# Side-chain swaps in a minibinder against a Streptomyces DUF2690 protein

The target is a DUF2690 domain-containing protein from an unclassified Streptomyces.

Target sequence: MRLICGIGPDTLTTYRTATGTHVELRYSPKCGASWARTWGTRIGDRVEVTAGGPTHGVRIGTEDDTETYVYTGMAAARPGSTVRACFRPASAEGERECVEARVAEAATTARPPSPT

Starting binder sequence: MKKEYQVAVNAYDDKEESVSLTYKIKAENKEDLYDELEKVAKKAAKEFKKIYPSSDMTLALNIKFLSEDIEDLLDPDEKGQIPVGPLSLIN

Predicted complex (target, then binder):
């Protein structure tokens, strides 16, 4: 591969959890891959990403992790794919929160927008 | 005018993270920088494939700007760590 997937990716969506953690879905059209990055975490938090194949996750294990961006592994994704990230707070009673985004398909001009 | 960077490269998966391999590069512009980063990624991937022959770890670049020049070529959210991709996709 002659490309770096993490340079110039699209941000599909950004989500702020109830605990104040940020989860961001990113997509590289060059690599056909998507991943999540997270920040503002607490030790024990987890983030997982999938695009219909294997799930990739990361657990926040150290104080250093809570002070920087942390990345999941990369899931294969194509235009039209739905990518989903789920956040699981460290607290056993905290709610799991998920966000989804669709990777944009190639632009087409199928019909004009309605005038109303 | 060339800008100088230190690039520490590691490999990780859901369970573990490797030690880093460190390189120095110089680049005049953003296209140069990305070309040099790809070269570094390929060199490091070759070594990590020897260490992790059965695991499809994700390679990441950790980039430090070394020049006295204020203008860094990297975008603000590219500073620090940049995920490259799975080792299986890096030749």
């Amino acid at each position: 591969m002659r490309l770096i997937c993490g340079i110039g990716p699209d941000t599909l969506t950004t989500y702020r959890t109830a605990t104040g953690t940020h989860v961001e879905l990113r997509y590289s059209p060059k690599c056909g891959a998507s991943w999540a990055r997270t920040w503002g975490t607490r030790i024990g938090d987890r983030v997982e990403v999938t695009a219909g194949g294997p799930t990739h996750g990361v657990r926040i294990g150290t104080e250093d992790d809570t002070e920087t961006y942390v990345y999941t592994g990369m899931a294969a994704a194509r235009p039209g794919s739905t990518v989903r990230a789920c956040f699981r707070p460290a607290s056993a009673e905290g709610e799991r929160e998920c966000v989804e985004a669709r990777v944009a398909e190639a632009a087409t001009t199928a019909r004009p927008p309605s005038p109303t | 005018m060339k800008k100088e960077y230190q690039v520490a490269v590691n490999a990780y998966d859901d369970k573990e993270e490797s030690v880093s391999l460190t390189y120095k590069i110089k680049a005049e512009n953003k296209e140069d920088l990305y070309d040099e980063l790809e070269k570094v990624a390929k060199k490091a991937a070759k070594e990590f494939k020897k260490i992790y022959p059965s695991s499809d770890m994700t390679l990441a670049l950790n980039i430090k700007f070394l020049s006295e020049d204020i203008e860094d070529l990297l975008d603000p959210d590219e500073k620090g760590q940049i995920p490259v991709g799975p080792l299986s996709l890096i030749n």

All structures and binding effects here are computed, and it would take experiments to confirm them.

## Design 1: D14N and Y34P

In the starting binder, our first baseline, loop residue D14 rests against the target's G57 and hydrogen-bonds to its backbone. Y34, in helix 1, lies against the target's I7. Swapping them for asparagine and proline is predicted to be deleterious.

The new binder cannot be placed reliably on the target. Proline tends to disrupt helices and asparagine removes a charge, so either could be responsible.

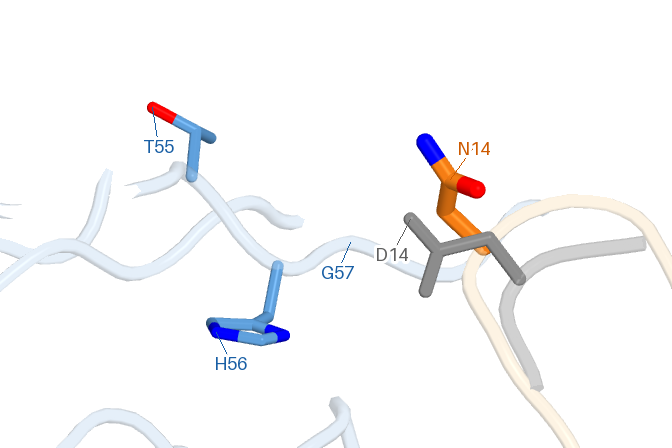
D14N near the target's T55, H56 and G57, with the old side chain in gray, the new one in orange and target residues in blue. The close-ups each come from a single predicted structure, whose polar contacts are dashed; only those that persist from model to model count as bonds in the text.

## Design 2: Y12D and V84I

The binder's Y12, in strand 1, only grazes the target's Y71 and T72. V84, in strand 4, contacts the target's I4 and forms a backbone hydrogen bond with its C5. With aspartate at 12 and isoleucine at 84, predicted binding is reduced.

No dependable binding mode emerges. The extra bulk at 84 may crowd the backbone pairing, though trading an aromatic ring for a charge at 12 could also matter.

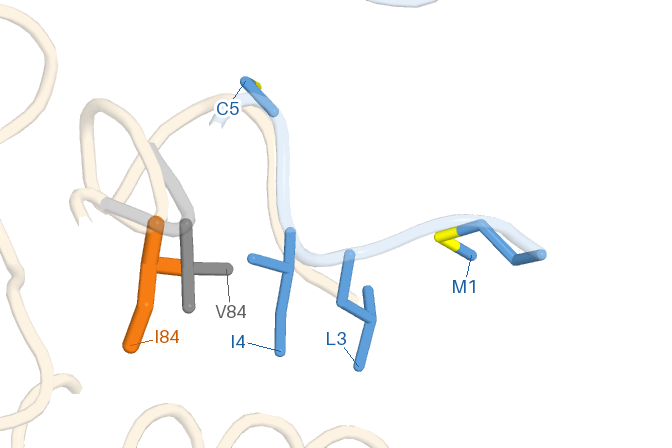
V84I beside the target's M1, L3, I4 and C5.

## Design 3: Y12M and V84L

Here the binder's Y12, at the edge of target Y71 and T72, becomes methionine, and V84, against target I4 and C5, becomes leucine. This design is predicted to bind more weakly.

Its placement is again uncertain. Keeping both positions hydrophobic is evidently not enough, which suggests that shape matters at one or both.

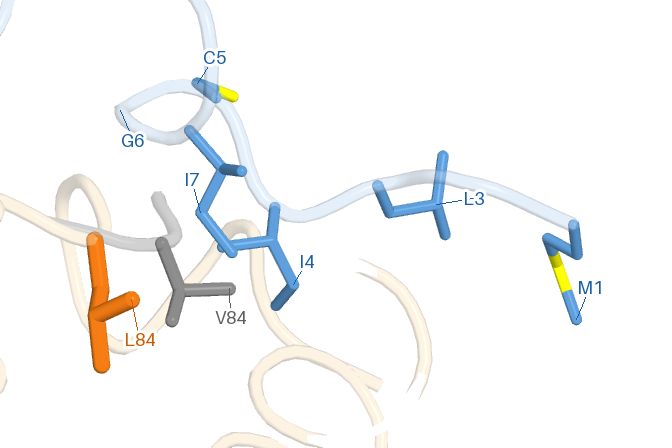
V84L with the target's M1 and L3 through I7.

## Design 4: E78D and Q81M

The binder's loop residue E78 brushes the target's I7, while Q81, in strand 4, leans on the target's Y71. Shortening the first to aspartate and changing the second to methionine is predicted to be strongly beneficial.

D78 only skims target G6 and I7, M81 keeps the contact with Y71, and the binder's A41 now reaches target I4. Methionine's flexible, nonpolar side chain plausibly suits a tyrosine ring better than an amide does, but the two swaps are not tested separately. Both enter the new baseline.

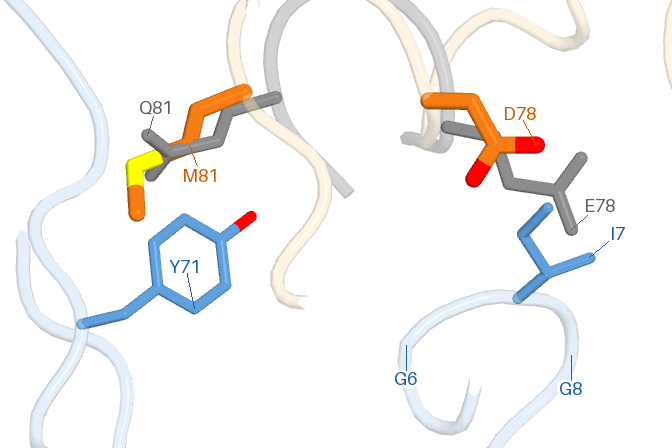
Q81M and E78D with the target's G6, I7, G8 and Y71.

## Design 5: Y12Q and Y34R

In this baseline, the binder's Y12 hydrogen-bonds to the backbone of target T72 and sits against T72 and G73. Y34 still covers target I7. With glutamine at 12 and arginine at 34, predicted binding is sharply reduced.

There is no trustworthy pose to inspect. Each swap replaces a broad ring with a flexible polar chain, probably a poor substitute against these uncharged patches.

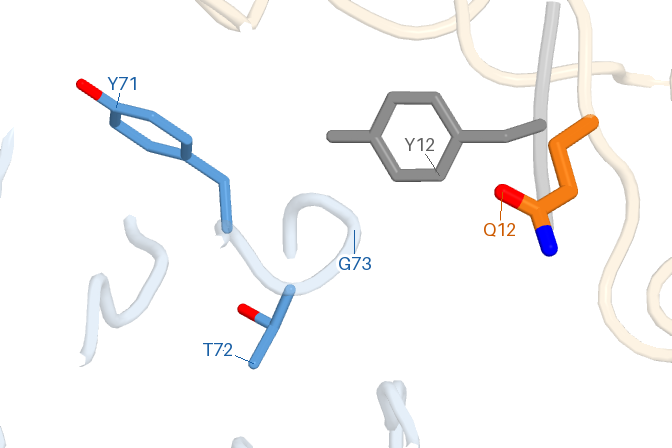
Y12Q next to the target's Y71, T72 and G73.

## Design 6: E4I and G85F

The binder's E4, in strand 1, has no lasting contact with the target, and G85, in strand 4, is in marginal contact with target C5 and M74. The predicted effect of isoleucine at 4 and phenylalanine at 85 is negative.

The isoleucine stays clear of the target, while F85 meets target L3. The binder's T58 gains contact with target M74, but P83 loses its packing against target G6. The ring may be hard to accommodate here, or E4I may carry a cost that the contacts do not show.

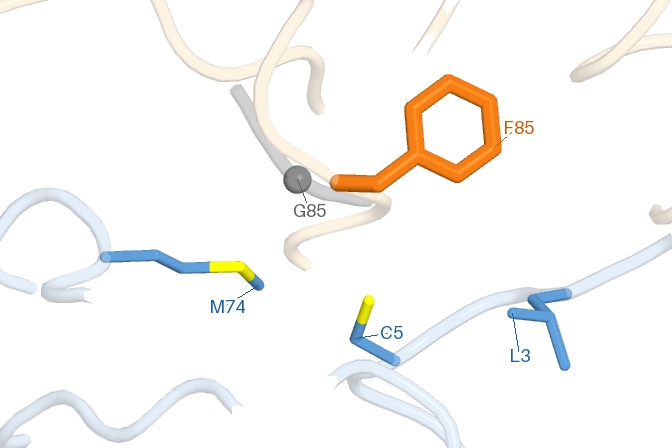
G85F among the target's L3, C5 and M74.

## Design 7: M81Q and P83I

The binder's M81 lies on target Y71. Nearby, P83 nestles against target G6, Y71 and M74 and makes a backbone hydrogen bond with G6. Restoring glutamine at 81 and putting isoleucine at 83 is predicted to be highly deleterious.

The complex has no well-defined arrangement. Proline's compact ring may both fit this spot and hold the backbone in position, although losing the methionine could also account for the drop.

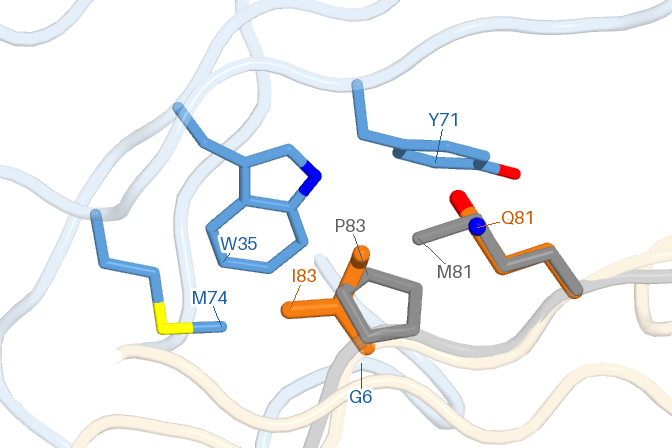
P83I and M81Q with the target's G6, W35, Y71 and M74.

## Design 8: L61Y and L89I

The binder's L61, in strand 3, lightly touches target I4, and loop residue L89 does the same with target C31. With tyrosine and isoleucine in their places, the design is predicted to bind much more weakly.

I89 settles against target C5 and C31, while Y61 makes no steady contact. Elsewhere, the binder's Y12 loses its hydrogen bond and packing with target T72, and D14 loses contact with target H56. The larger residue at 61 may shift the binder enough to outweigh any gain at 89.

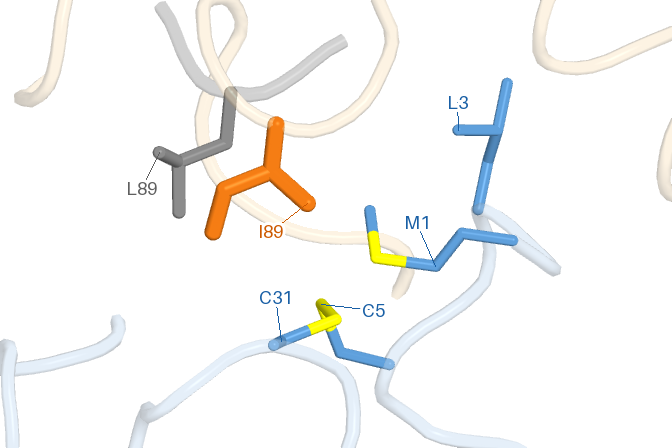
L89I near the target's M1, L3, C5 and C31.

## Design 9: V84A and G85F

The binder's V84 touches target I4 and pairs with the backbone of C5, while G85 just reaches target C5 and M74. With alanine at 84 and phenylalanine at 85, predicted binding is improved.

A84 keeps the backbone hydrogen bond, and F85 takes over the contact with I4. The binder's E31 gains a backbone hydrogen bond to target R2, T58 meets target M74, and L89 closes on target C31, though P83 loses its packing against target G6.

In design 6, with valine next door, F85 met L3 instead. The smaller alanine may make room for the ring to reach I4, though that earlier design also carried E4I. Both swaps join the baseline.

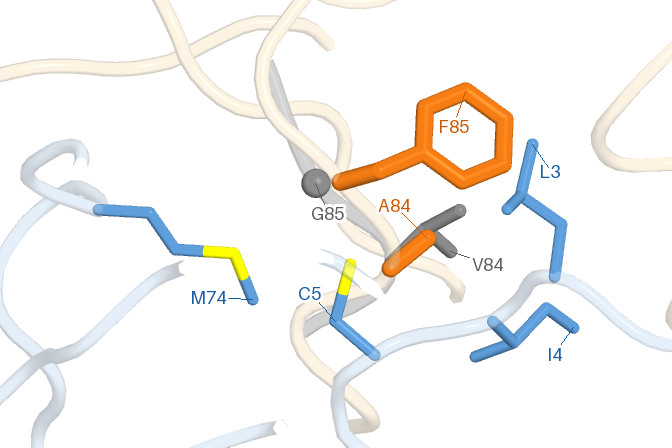
V84A and G85F with the target's L3, I4, C5 and M74.

## Design 10: D77F and M81Q

The binder's loop residue D77 forms salt bridges with target R26 and R37, and M81 rests on target Y71. Changing them to phenylalanine and glutamine has a large negative predicted effect.

F77 lies against R26 but cannot form salt bridges, and Q81 hardly reaches Y71. The binder's F85 adds a contact with target L3. Lost charge pairing and looser contact with the tyrosine probably both contribute.

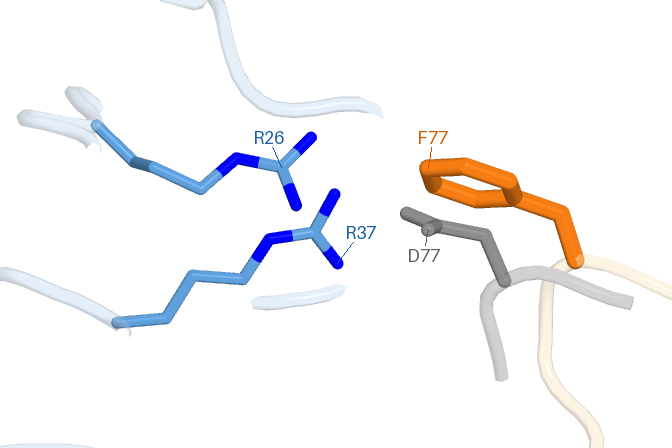
D77F facing the target's R26 and R37.

## Design 11: D77K and L89K

Lysines replace the binder's D77, the partner of target R26 and R37, and L89, which sits against target C31. The pair is predicted to be deleterious.

K77 moves to target Y69, making side-chain contact and a backbone hydrogen bond, and K89 hydrogen-bonds to the backbone of C31. The binder's D78 picks up target Y69 and Y71, and L61 meets target I4. However, binder E31 loses its bond to target R2, and P83 leaves target W35. The arginines likely repel the lysine at 77, and the new contacts appear not to make up for the salt bridges.

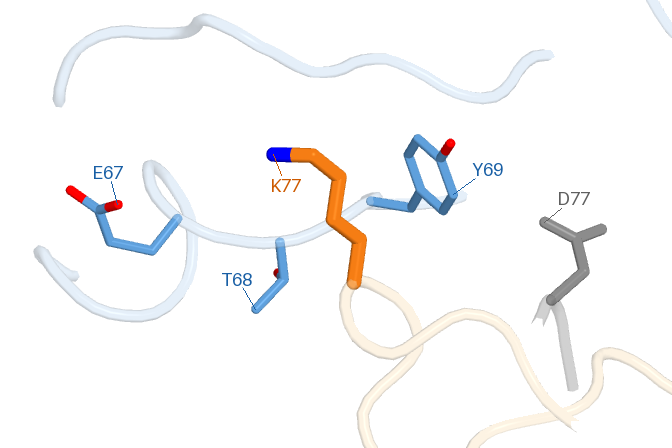
D77K by the target's E67, T68 and Y69, with the old binder laid onto the new pose.

## Design 12: Y12R and D13S

The binder's Y12 contacts target T72 and G73, while D13, in the following loop, touches and hydrogen-bonds to target H56. With arginine and serine here, the design is predicted to bind far more weakly.

R12 shifts to target V58 and forms a salt bridge with target D65, and S13 has no stable partner. The binder's E16 pairs with target R59, and P83 regains target G6. Meanwhile, hydrogen bonds from binder E38 to target I4 and from T58 to target M74 disappear, as does A41's contact with I4. The new salt bridges seem to come at the cost of the original fit.

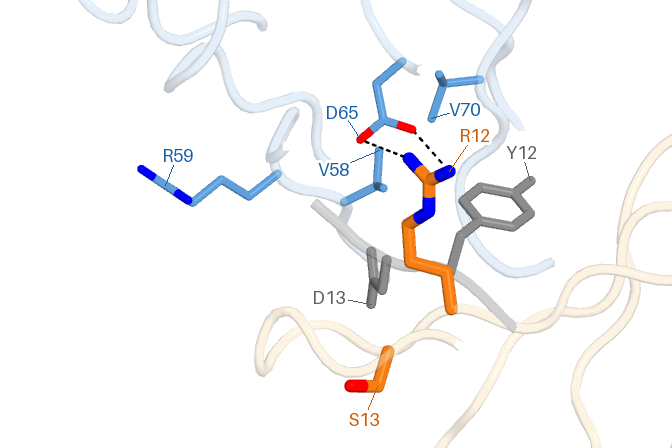
Y12R and D13S with the target's V58, R59, D65 and V70, the old binder laid onto the new pose.

## Design 13: D78E and A84V

The binder's D78 skims target G6 and I7, and A84 pairs with the backbone of target C5. Returning both to their starting residues, glutamate and valine, greatly reduces predicted binding.

No convincing pose is found. Valine may compete with the binder's F85 for space, or the length of the side chain at 78 may matter more than its light contacts suggest.

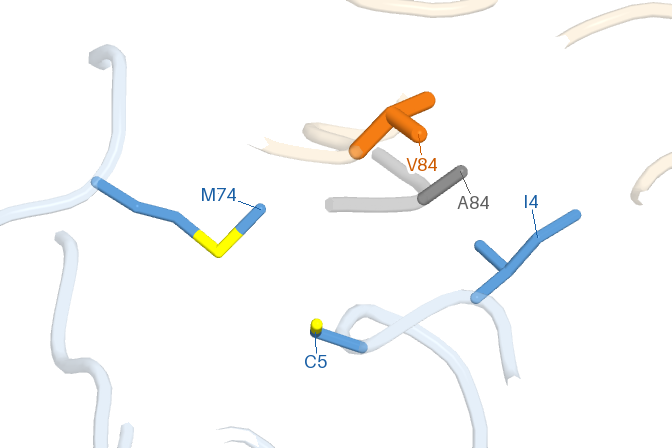
A84V beside the target's I4, C5 and M74.

## Design 14: E38A and T58M

The binder's E38, in helix 1, lies along target R2, L3 and I4 and hydrogen-bonds to the backbones of L3 and I4. T58, in strand 3, touches target M74 and bonds to its backbone. Alanine at 38 with methionine at 58 is predicted to be severely deleterious.

The binder's position becomes uncertain. Neither replacement offers the side-chain oxygens that probably hold the target's backbone at these sites.

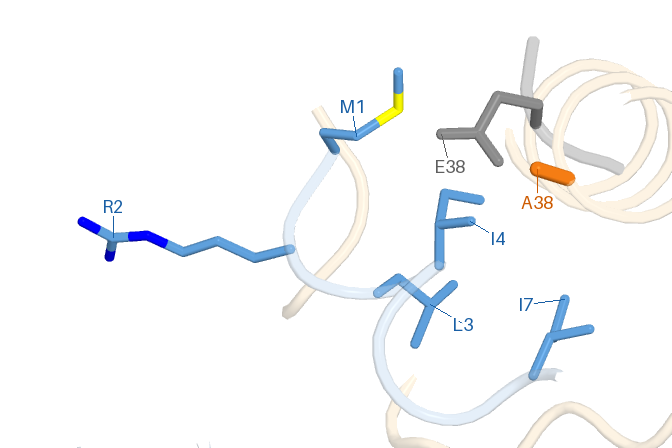
E38A alongside the target's M1 through I4 and I7.

## Design 15: Y34V and A84I

Valine replaces the binder's Y34, which covers target I7, and isoleucine replaces A84, the backbone partner of target C5. The predicted effect is strongly negative.

The complex cannot be modelled with confidence. Valine may be too short to cover I7 and is less suited to a helix, while isoleucine may crowd the space beside the binder's F85.

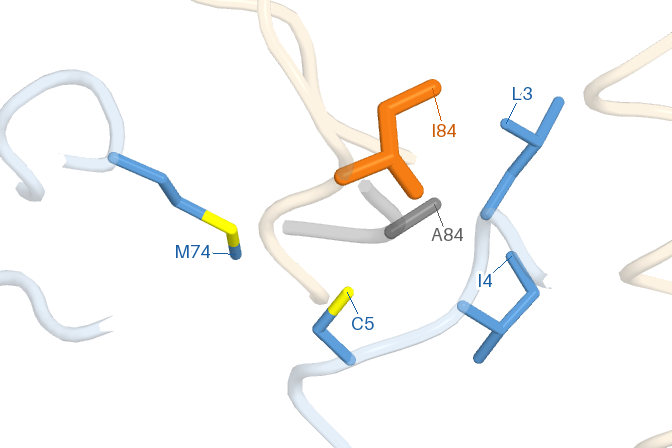
A84I with the target's L3, I4, C5 and M74.

## Design 16: Y12L and D77L

The binder's Y12 sits on target T72 and G73, bonding to the T72 backbone, and D77 pairs with target R26 and R37. With leucine at both positions, predicted binding is reduced.

L12 contacts target Y71 and L77 contacts target Y69. The binder's T58, P83 and F85 gain contacts with target G73, G6 and L3, respectively. This added packing apparently does not repay the lost hydrogen bond and salt bridges.

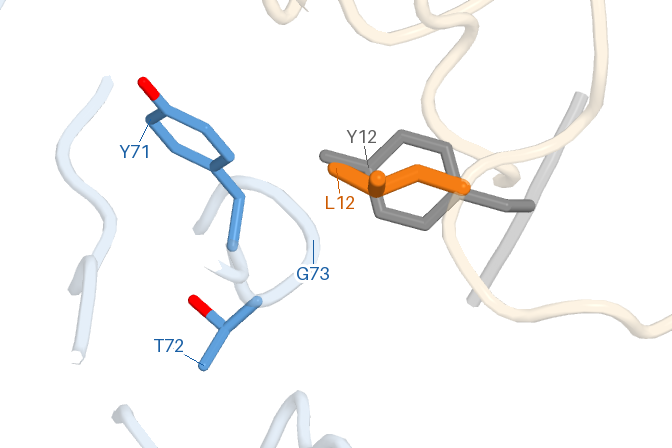
Y12L near the target's Y71, T72 and G73.

## Design 17: K42F and A84V

The binder's K42, in helix 1, hydrogen-bonds to the backbone of target M1, and A84 to that of target C5. With phenylalanine at 42 and valine at 84, the design is predicted to bind more weakly.

F42 meets target L3, V84 touches target I4 while keeping the bond to C5, and binder Y34 reaches target R2. But the binder's E38 loses its contact with L3 and its hydrogen bond to I4, and A41 also leaves I4. Either larger side chain could be nudging the helix away.

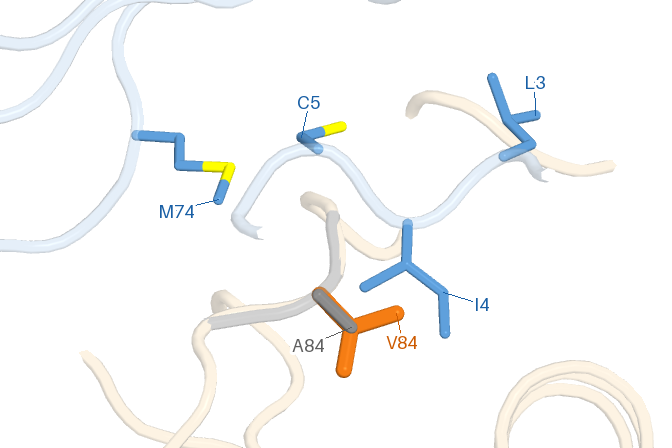
A84V against the target's L3, I4, C5 and M74.

## What the predictions favor for this target

The best binder is design 9, which carries E78D, Q81M, V84A and G85F. It has a confidently modelled interface and is predicted to bind much more tightly than the starting sequence.

Final binder sequence: MKKEYQVAVNAYDDKEESVSLTYKIKAENKEDLYDELEKVAKKAAKEFKKIYPSSDMTLALNIKFLSEDIEDLLDPDDKGMIPAFPLSLIN

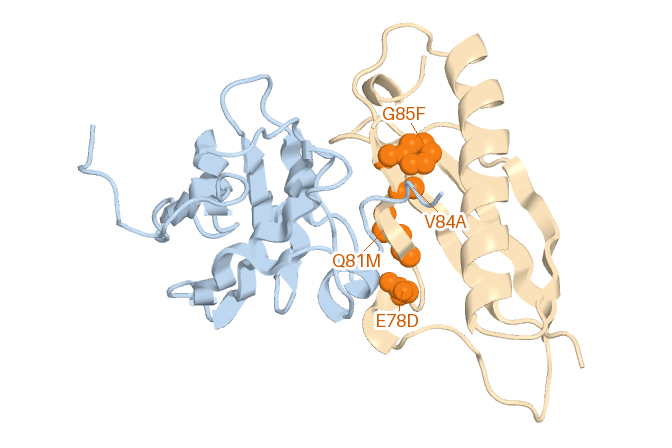
The final complex, with the target in pale blue, the binder in pale orange and side chains that differ from the start as orange spheres.

Because every design changes two residues, preferences at single positions are inferences. The predictions favor a binder whose strand 4 pairs with the backbone of target C5 and G6, lined with nonpolar side chains. These are M81 on target Y71, I82 on G6 and I7, P83 against W35, Y71 and M74, and P86 on M74. A small residue at 84 suits an aromatic one at 85 that covers target I4, and binder L89 adds contact with target C31.

In helix 1, the favored binder keeps Y34 over target I7 and A41 against I4. Polar side chains hold the target's first residues, with E38 and K42 bonding to backbone and D35 pairing with R2.

Elsewhere, the predictions favor aspartates at binder 77 for target R26 and R37, at 13 for H56, and at 14 for R46 and G57. Aspartate is also kept at 78, though its contacts do not explain a preference. The binder's Y12 and T58 supply hydrogen bonds to the backbones of target T72 and M74.

The changes to avoid, on these predictions, are removing the negative charge at 77, replacing either interface tyrosine, adding bulk at 84, and trading established hydrogen bonds for nonpolar contact.